# Reading a nanobody interface on a LytTR-type domain, one swap at a time

One glutamate on a strand of this target has acidic company nearby and attracts positive charge from a binder. It belongs to an HTH LytTR-type domain-containing protein from Emticicia; LytTR domains are best known as bacterial DNA-binding modules. The binder is a nanobody.

Target sequence: MRELFSEEKVSTADRISELLRDFSAEIKIQKVDLINESINWLSPIQQQQSGKSNFKNRFLVKTGNNILFKNIDEIAYFFAEDKIVYLVSVDAKQYIVDYRLEQLETLLNPHVFYRINRKFFIKIDAIQKVKQLSNNRLQLFLKPHFEQEIFISKDKVKEFKAWLDQ

Starting nanobody: QVQLVESGGGSVQAGGSLRLSCAASGSFLSPQNGGWYRQAPGKQRELVAAIDVDGFAKYADFVKGRFTISRDNAKNTVYLQMNSLKPEDTAVYYCKARILPPGRPGYLAQYWGQGTQVTVSS

A model of the two together, with the target as the first chain:
Amino acid sequence: MRELFSEEKVSTADRISELLRDFSAEIKIQKVDLINESINWLSPIQQQQSGKSNFKNRFLVKTGNNILFKNIDEIAYFFAEDKIVYLVSVDAKQYIVDYRLEQLETLLNPHVFYRINRKFFIKIDAIQKVKQLSNNRLQLFLKPHFEQEIFISKDKVKEFKAWLDQ
Amino acid sequence: QVQLVESGGGSVQAGGSLRLSCAASGSFLSPQNGGWYRQAPGKQRELVAAIDVDGFAKYADFVKGRFTISRDNAKNTVYLQMNSLKPEDTAVYYCKARILPPGRPGYLAQYWGQGTQVTVSS
């Protein structure tokens, strides 16, 4: 069984590549995307499949009359509750965001973020462990901790494992 | 133990105002999120308003600008200012919060209050 933490090594290497350019924080992971900007006009399907282009690196989070930024590395996961979407930061704070989970799927890198079900959209770094259940389902444990049990349905297990192994 | 205590409910005539308070007490590190829910007789509990750690708020559609959720972090209290009250706002109002208990870093626990009755007469 492959260790879940092996993906951190690849992500770290990608971050180092991003930081070697003197671009703003908004485009530090998009250096390759700027070079590939001529490709991004080809089609929306091609852009979505590349996993590199037009993905957000920062989130704007409103706080009263102020606007704050959250970098991708500050994000652990998103969850939906009572028609409200929350951004959970790595320090366990929870922020209301003005996005639906479906919108976030189109804005965030699918190699880094995965839609578990209608309630959860998670970053790979947020996975603490995955437990295989006897009925071929998976139980997911997140950091920061979430109070409810999180399951991956039987029909999505193969796709999820392939996503982890990328 | 963490407890959430609602106050400020009562009876009021249509068009009137009430301010609900939800105070967190007990041993805890910090409150993070707050919200107000309501349950009318024979109906399911429904969200009224939610507020995050930074004070950003969202409201149910039926609020239509009549209610305002706010927080006072120094008092560990979440408020619901209810204006232009209608008879259909009659319900038990519950507060909910997610709070960091002591001794469990990175673990956000959910708590509910016992509820406070709001009655709006025509």

The glutamate is the target's E81. In the starting design, binder residues K96 and R98, both in CDR3, form salt bridges with it, and R98 also pairs with the target's E147. CDR2 lies along the target strand containing Y95 and I96, where binder D52 uses its side chain to hydrogen-bond to the backbone of I96. Binder K58 pairs with the target's D98.

All structures and binding effects described here are computed, not measured, and whether any of these designs really binds is unknown. Each variant is compared with the reference, the best design so far, which at first is the starting nanobody.

## 1. Q32H, D52E, R98H, L108V

Does the Q32H, D52E, R98H, L108V variant enhance binding of the binder to the target?

No, it is predicted to reduce binding by a large margin, and the reference stays. In the reference, Q32 in CDR1 only grazes the target's K93, D52 holds Y95 and I96, R98 lies on F79 while pairing with E81 and E147, and L108 rests on Q94. The variant's model has no dependable placement, so its new contacts can't be read. Histidine is a weaker positive charge than arginine, which may contribute, but four swaps came together.

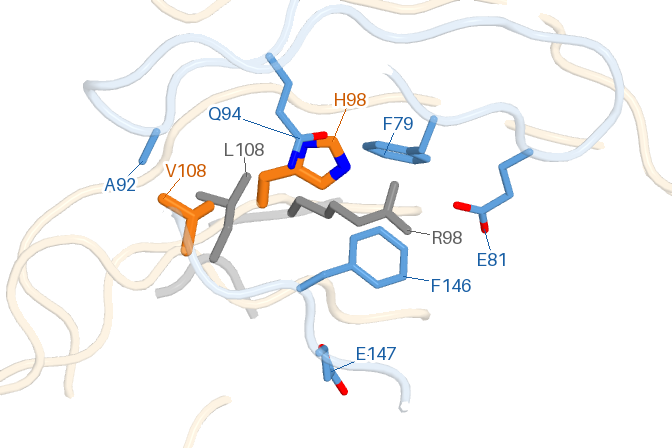
Close-up of R98H and L108V, with the old side chains gray, the new ones orange and the target's residues, including F79, E81, Q94 and E147, blue. Here and below, any dashes link polar atoms that lie close in one sampled model; the discussion ignores those that don't recur across predictions.

## 2. Q32A, A50M, Y107S, Q110K

Does Q32A, A50M, Y107S, Q110K sacrifice binding strength?

Yes, a large predicted loss, so the reference stays. Yet the contacts look richer. A32 now meets the target's Q94, M50 in CDR2 settles on I84, Y86 and I96, and K110 gains a salt bridge with E81 plus a backbone hydrogen bond to E147. S107 still touches H145, as Y107 did, though without the aromatic ring. The contacts don't explain the drop, and no single swap can be blamed.

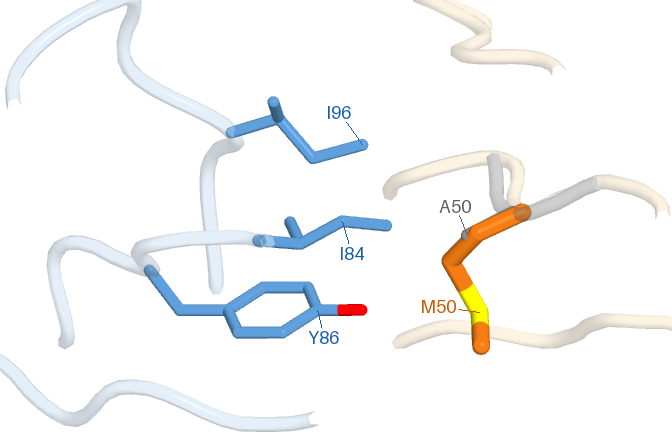
Close-up of A50M with the target's I84, Y86 and I96.

## 3. N33Y, V53I

We would like to know, if possible, whether the N33Y, V53I variant should be considered a downgrade from the reference.

No, essentially a lateral move by prediction, and the reference stays. N33 in CDR1 hydrogen-bonds to the target's Q94; Y33 instead hydrogen-bonds to Y86 and lies against it. In CDR2, V53 touches Y95, and the slightly larger I53 touches K93 as well. Plausibly, one polar contact has simply been exchanged for another.

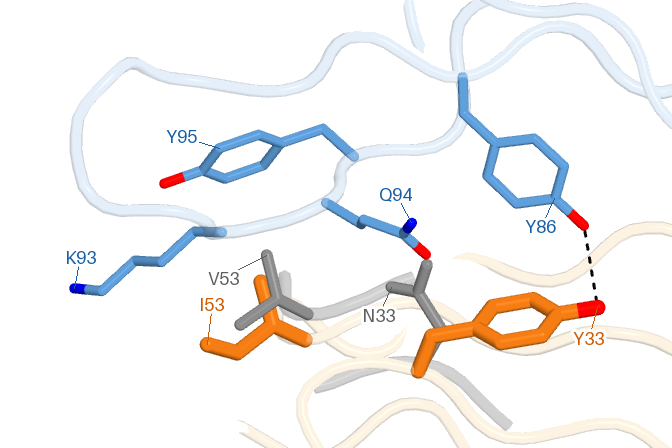
Close-up of N33Y and V53I with the target's Y86, K93, Q94 and Y95.

## 4. G106L, L108F

Say we engineered G106L, L108F into the binder. Gain, loss, or no real change in binding?

Gain, by prediction, and this variant becomes the new reference. G106 offers the target's H145 only a backbone-to-backbone hydrogen bond; L106 keeps that bond and adds contact with K143 and P144. L108 rests on Q94 alone, whereas F108 reaches V88, A92, Q94 and P144 and gains a backbone hydrogen bond with H145. The added nonpolar surface is a likely reason, though the two swaps' shares can't be separated. V53 also gains a backbone hydrogen bond with Q94.

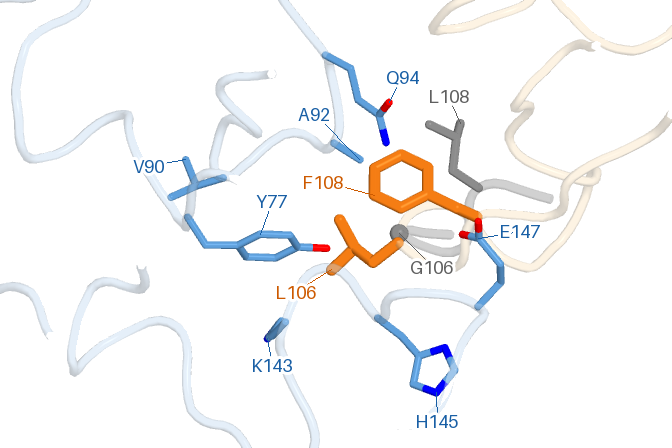
Close-up of G106L and L108F with the target's A92, Q94, K143 and H145 among the residues drawn.

## 5. D52N, F56L

Would D52N, F56L disrupt binding to the target?

Yes, binding is predicted to be badly disrupted, and the reference stays. D52 touches the target's Y95 and I96 and hydrogen-bonds to the backbone of I96; N52, similar in size but uncharged, keeps only the contact with I96. F56 covers K62 and I96, while L56 keeps just I96. Neighboring V53 also lets go of Q94 and Y95. These losses fit a weaker prediction, but they don't show which swap costs more.

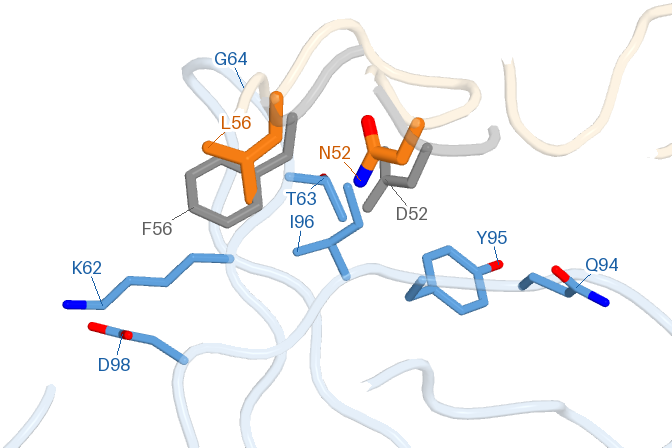
Close-up of D52N and F56L with the target's K62, Q94, Y95 and I96 among the residues drawn.

## 6. D52V, R98Y

Does the D52V, R98Y variant enhance binding of the binder to the target?

No, it is predicted to reduce binding plainly, and the reference stays. V52 loses the hydrogen bond to I96 but rests on the target's Y86, Y95 and I96. R98 had salt bridges with E81 and E147; Y98 still lies against F79 and F146 but offers E81 only a hydrogen bond. Losing a positive charge beside two acidic residues probably hurts, although D52V may share the cost.

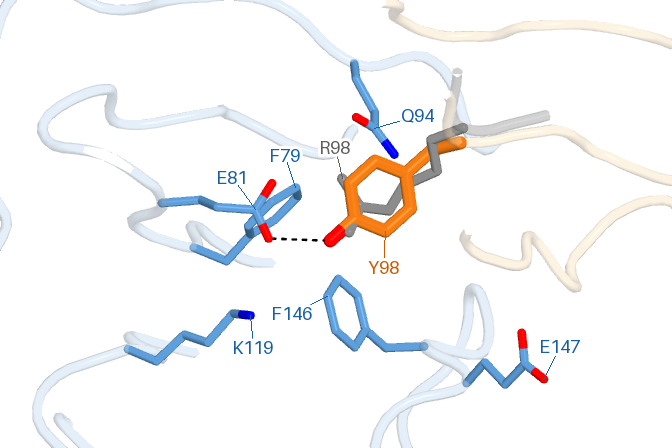
Close-up of R98Y with the target's F79, E81, F146 and E147 among the residues drawn.

## 7. D52V, V53W

Does D52V, V53W sacrifice binding strength?

No, predicted strength is about the same, and the reference stays. V52 again gives up its hydrogen bond and sits on the target's Y86, Y95 and I96. V53 had touched Y95 and hydrogen-bonded through its backbone with Q94; W53 finds no lasting contact. The nonpolar contacts of V52 may offset what is lost. Since D52V appears here without a clear penalty, suspicion in the previous variant shifts toward R98Y, without proving it.

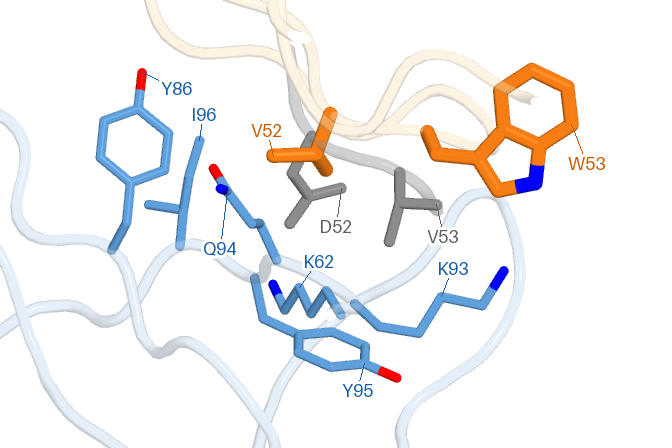
Close-up of D52V and V53W with the target's Y86, Q94, Y95 and I96 among the residues drawn.

## 8. R98M, Y107P

We would like to know, if possible, whether the R98M, Y107P variant should be considered a downgrade from the reference.

Yes, a large downgrade by prediction, and the reference stays. R98 pairs with the target's E81 and E147 and lies against F79 and F146; M98 merely brushes Q94. P107 still rests on H145, as Y107 did, but neighboring L106 loses its backbone hydrogen bond with H145. Methionine has no charge to offer the two glutamates, a probable part of the loss, though Y107P came with it.

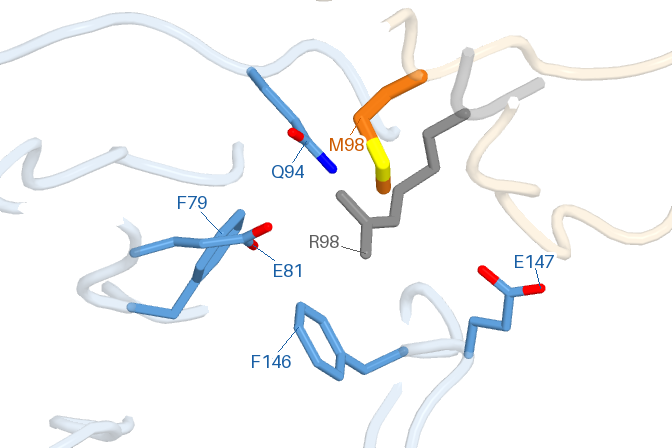
Close-up of R98M with the target's F79, E81, Q94, F146 and E147.

## 9. G34A, D54G

Say we engineered G34A, D54G into the binder. Gain, loss, or no real change in binding?

Gain, by prediction, and this variant becomes the new reference. Position 34, in CDR1, has no lasting target contact before or after. In CDR2, D54 rests on the target's T63 and Y95, while G54 forms a backbone-to-backbone hydrogen bond with G64. Glycine's lack of a side chain may make that backbone contact easier, but the credit can't be assigned to D54G alone.

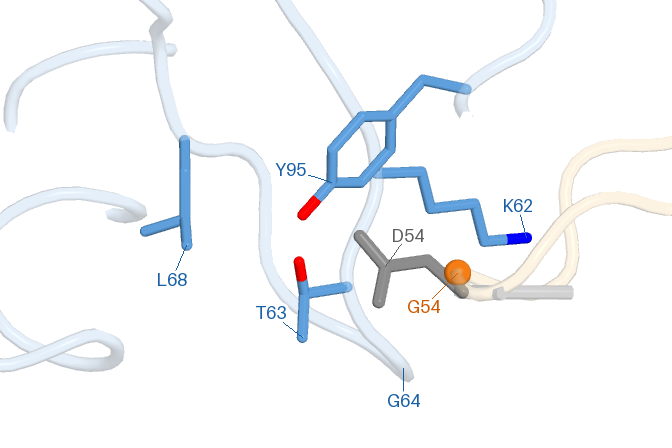
Close-up of D54G with the target's K62, T63, G64, L68 and Y95.

## 10. N33I, D52M, R98G, F108K

Would N33I, D52M, R98G, F108K disrupt binding to the target?

Yes, severely, according to the prediction, and the reference stays. The swaps replace N33, which meets the target's Y86 and Q94; D52, which holds Y95 and I96; R98, which pairs with E81 and E147; and F108, which covers a patch including V88, A92 and F146. The model gives the variant no trustworthy position on the target. Removing the charge at 98 is a likely contributor, but the four effects can't be separated.

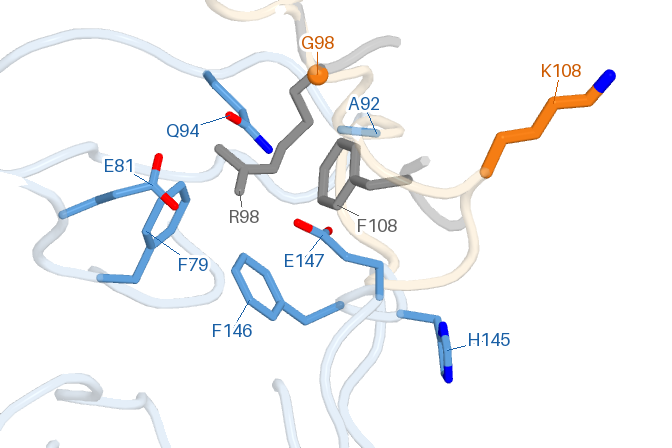
Close-up of R98G and F108K, laid onto the earlier design's pose, with the target's F79, E81, Q94 and E147 among the residues drawn.

## 11. F56V, F108S

Does the F56V, F108S variant enhance binding of the binder to the target?

No, binding is predicted to be about unaltered, and the reference stays. V56 keeps the contacts F56 had with the target's K62 and I96. S108 is another matter: small and polar, it only skims Q94, H145 and E147, where F108 had covered a nonpolar patch. V53 also loses its backbone hydrogen bond with Q94. The contacts don't explain why so much can go at no clear cost.

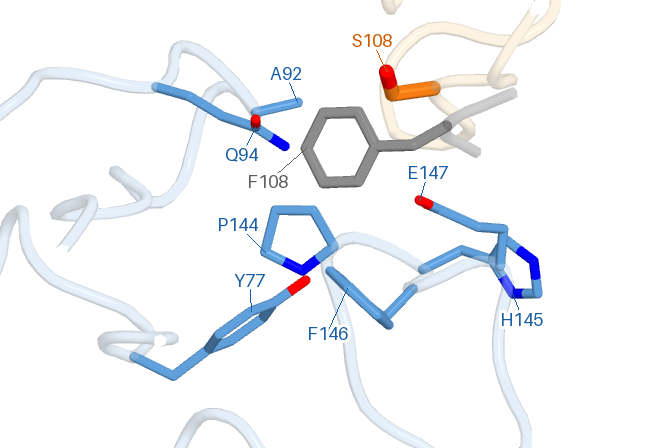
Close-up of F108S with the target's A92, Q94, P144 and F146 among the residues drawn.

## 12. A50G, D52E, L106T, F108V

Does A50G, D52E, L106T, F108V sacrifice binding strength?

Yes, a large predicted sacrifice, and the reference stays. G50 touches the target about as lightly as A50 did. E52 still rests on the target's Y95 and I96 but loses the hydrogen bond to I96. T106 keeps its contact with P144 and its backbone bond with H145, while V108 keeps only faint touches. Glutamate has aspartate's charge but a longer side chain, so length may matter at 52; the bundle leaves that unproven.

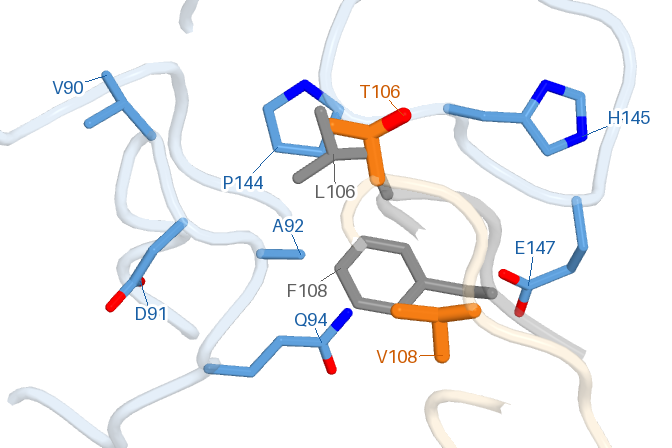
Close-up of L106T and F108V with the target's D91, A92, P144 and H145 among the residues drawn.

## 13. F56A, L100T, P102S, A109Y

We would like to know, if possible, whether the F56A, L100T, P102S, A109Y variant should be considered a downgrade from the reference.

No, an upgrade by prediction, and it becomes the new reference. A56 keeps the target's K62 but gives up I96. In CDR3, T100 loses the contact L100 had with A92, S102 touches nothing, as P102 did, and Y109 just reaches E147. Contacts have thinned overall, so they don't explain the gain, and the four swaps share it.

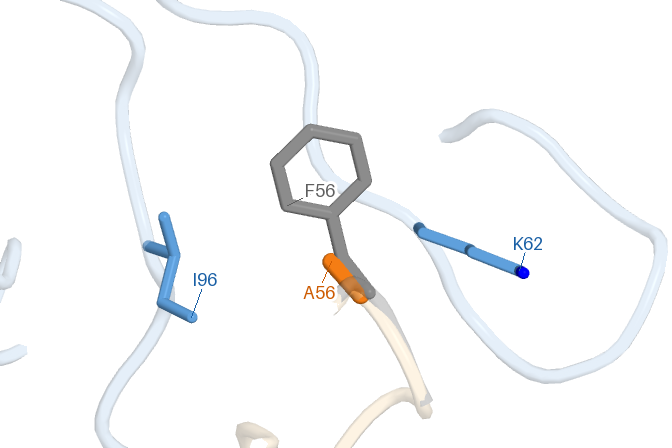
Close-up of F56A with the target's K62 and I96.

## 14. D52L, L106I

Say we engineered D52L, L106I into the binder. Gain, loss, or no real change in binding?

Loss, and a large one by prediction; the reference stays. D52 holds the target's Y95 and I96, and L106 now covers D91, K143 and P144. The variant has no reliable modelled placement, so nothing can be said of its contacts. Leucine's side chain can't replace aspartate's hydrogen bond, a possible factor, yet D52V lost that bond too and once came out level.

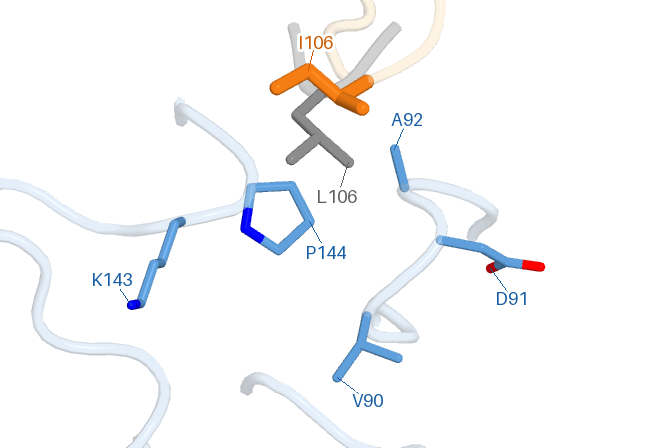
Close-up of L106I with the target's D91, A92, K143 and P144 among the residues drawn.

## 15. Y107W, F108G

Would Y107W, F108G disrupt binding to the target?

Yes, very strongly, by prediction, and the reference stays. W107 still rests on the target's H145, as Y107 did. F108 had touched Q94 and F146; G108, with no side chain, only skims E147. Nearby, R98 no longer lies against F79 and E147, and V53 loses its backbone hydrogen bond with Q94. This wider loosening fits the result but doesn't reveal which swap began it.

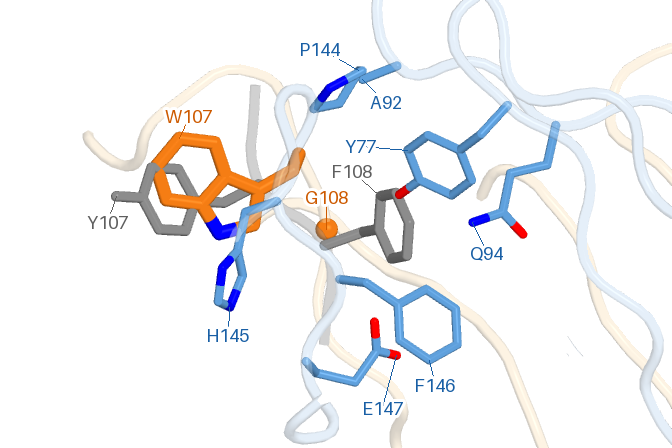
Close-up of Y107W and F108G with the target's Q94, H145, F146 and E147 among the residues drawn.

## 16. D52F, L106Y

Does the D52F, L106Y variant enhance binding of the binder to the target?

No, it is predicted to reduce binding greatly, and the reference stays. F52 trades the target's Y95 and the hydrogen bond to I96 for contact with I84, Y86 and I96. Y106 keeps D91 and the backbone bond with H145 but loses K143 and P144. Phenylalanine is much bulkier than aspartate, which may unsettle CDR2, but L106Y could be equally at fault.

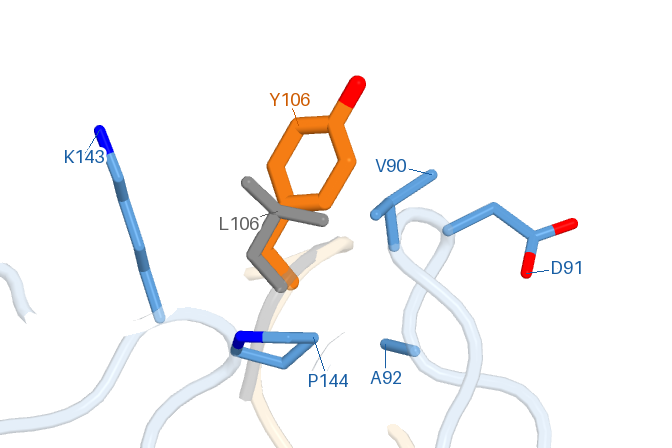
Close-up of L106Y with the target's D91, A92, K143 and P144 among the residues drawn.

## The best design

The overall best is the variant carrying F56A, L100T, P102S and A109Y on top of G106L, L108F, G34A and D54G. It is predicted to bind far better than the starting nanobody.

Final nanobody: QVQLVESGGGSVQAGGSLRLSCAASGSFLSPQNAGWYRQAPGKQRELVAAIDVGGAAKYADFVKGRFTISRDNAKNTVYLQMNSLKPEDTAVYYCKARITPSGRPLYFYQYWGQGTQVTVSS

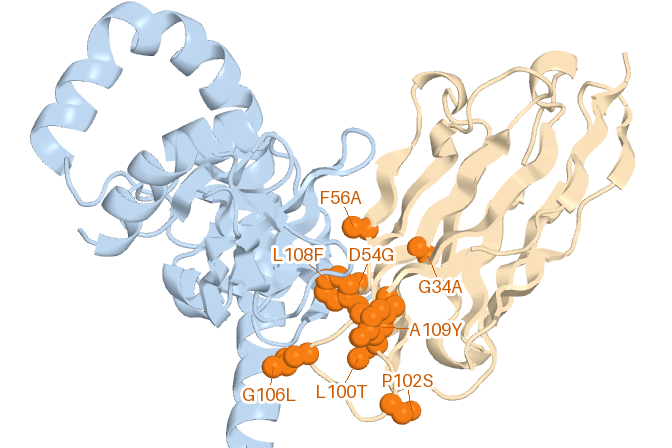
The whole final complex, with the target pale blue, the binder pale orange and the side chains that differ from the start shown as orange spheres.

## What this target wants from a binder

The predictions favor positive charge facing the target's E81 and E147. Binder R98 supplies it, and histidine, tyrosine, methionine and glycine there all came with losses, though always beside other swaps. K96 with E81 and K58 with D98 follow the same logic but were never varied.

At 52, they favor a short acidic side chain that can hydrogen-bond to the backbone of the target's I96. No replacement brought a gain, and only valine, paired with V53W, held level. At 106, leucine suits the surface around K143 and P144; threonine, isoleucine and tyrosine all sat in losing combinations. Tyrosine at 107 also looks worth keeping, although its replacements still touched H145.

Position 108 is less settled. Phenylalanine arrived with a gain, and valine, glycine and lysine with losses, but serine held level. CDR2 doesn't need bulk everywhere: glycine at 54 and alanine at 56 both belong to improved designs, and 53 tolerated isoleucine and tryptophan.

What to avoid, then, is giving up the charge at 98 or the aspartate at 52, and judging a swap by its number of contacts alone: some variants gained contacts and fell, while another lost them and rose.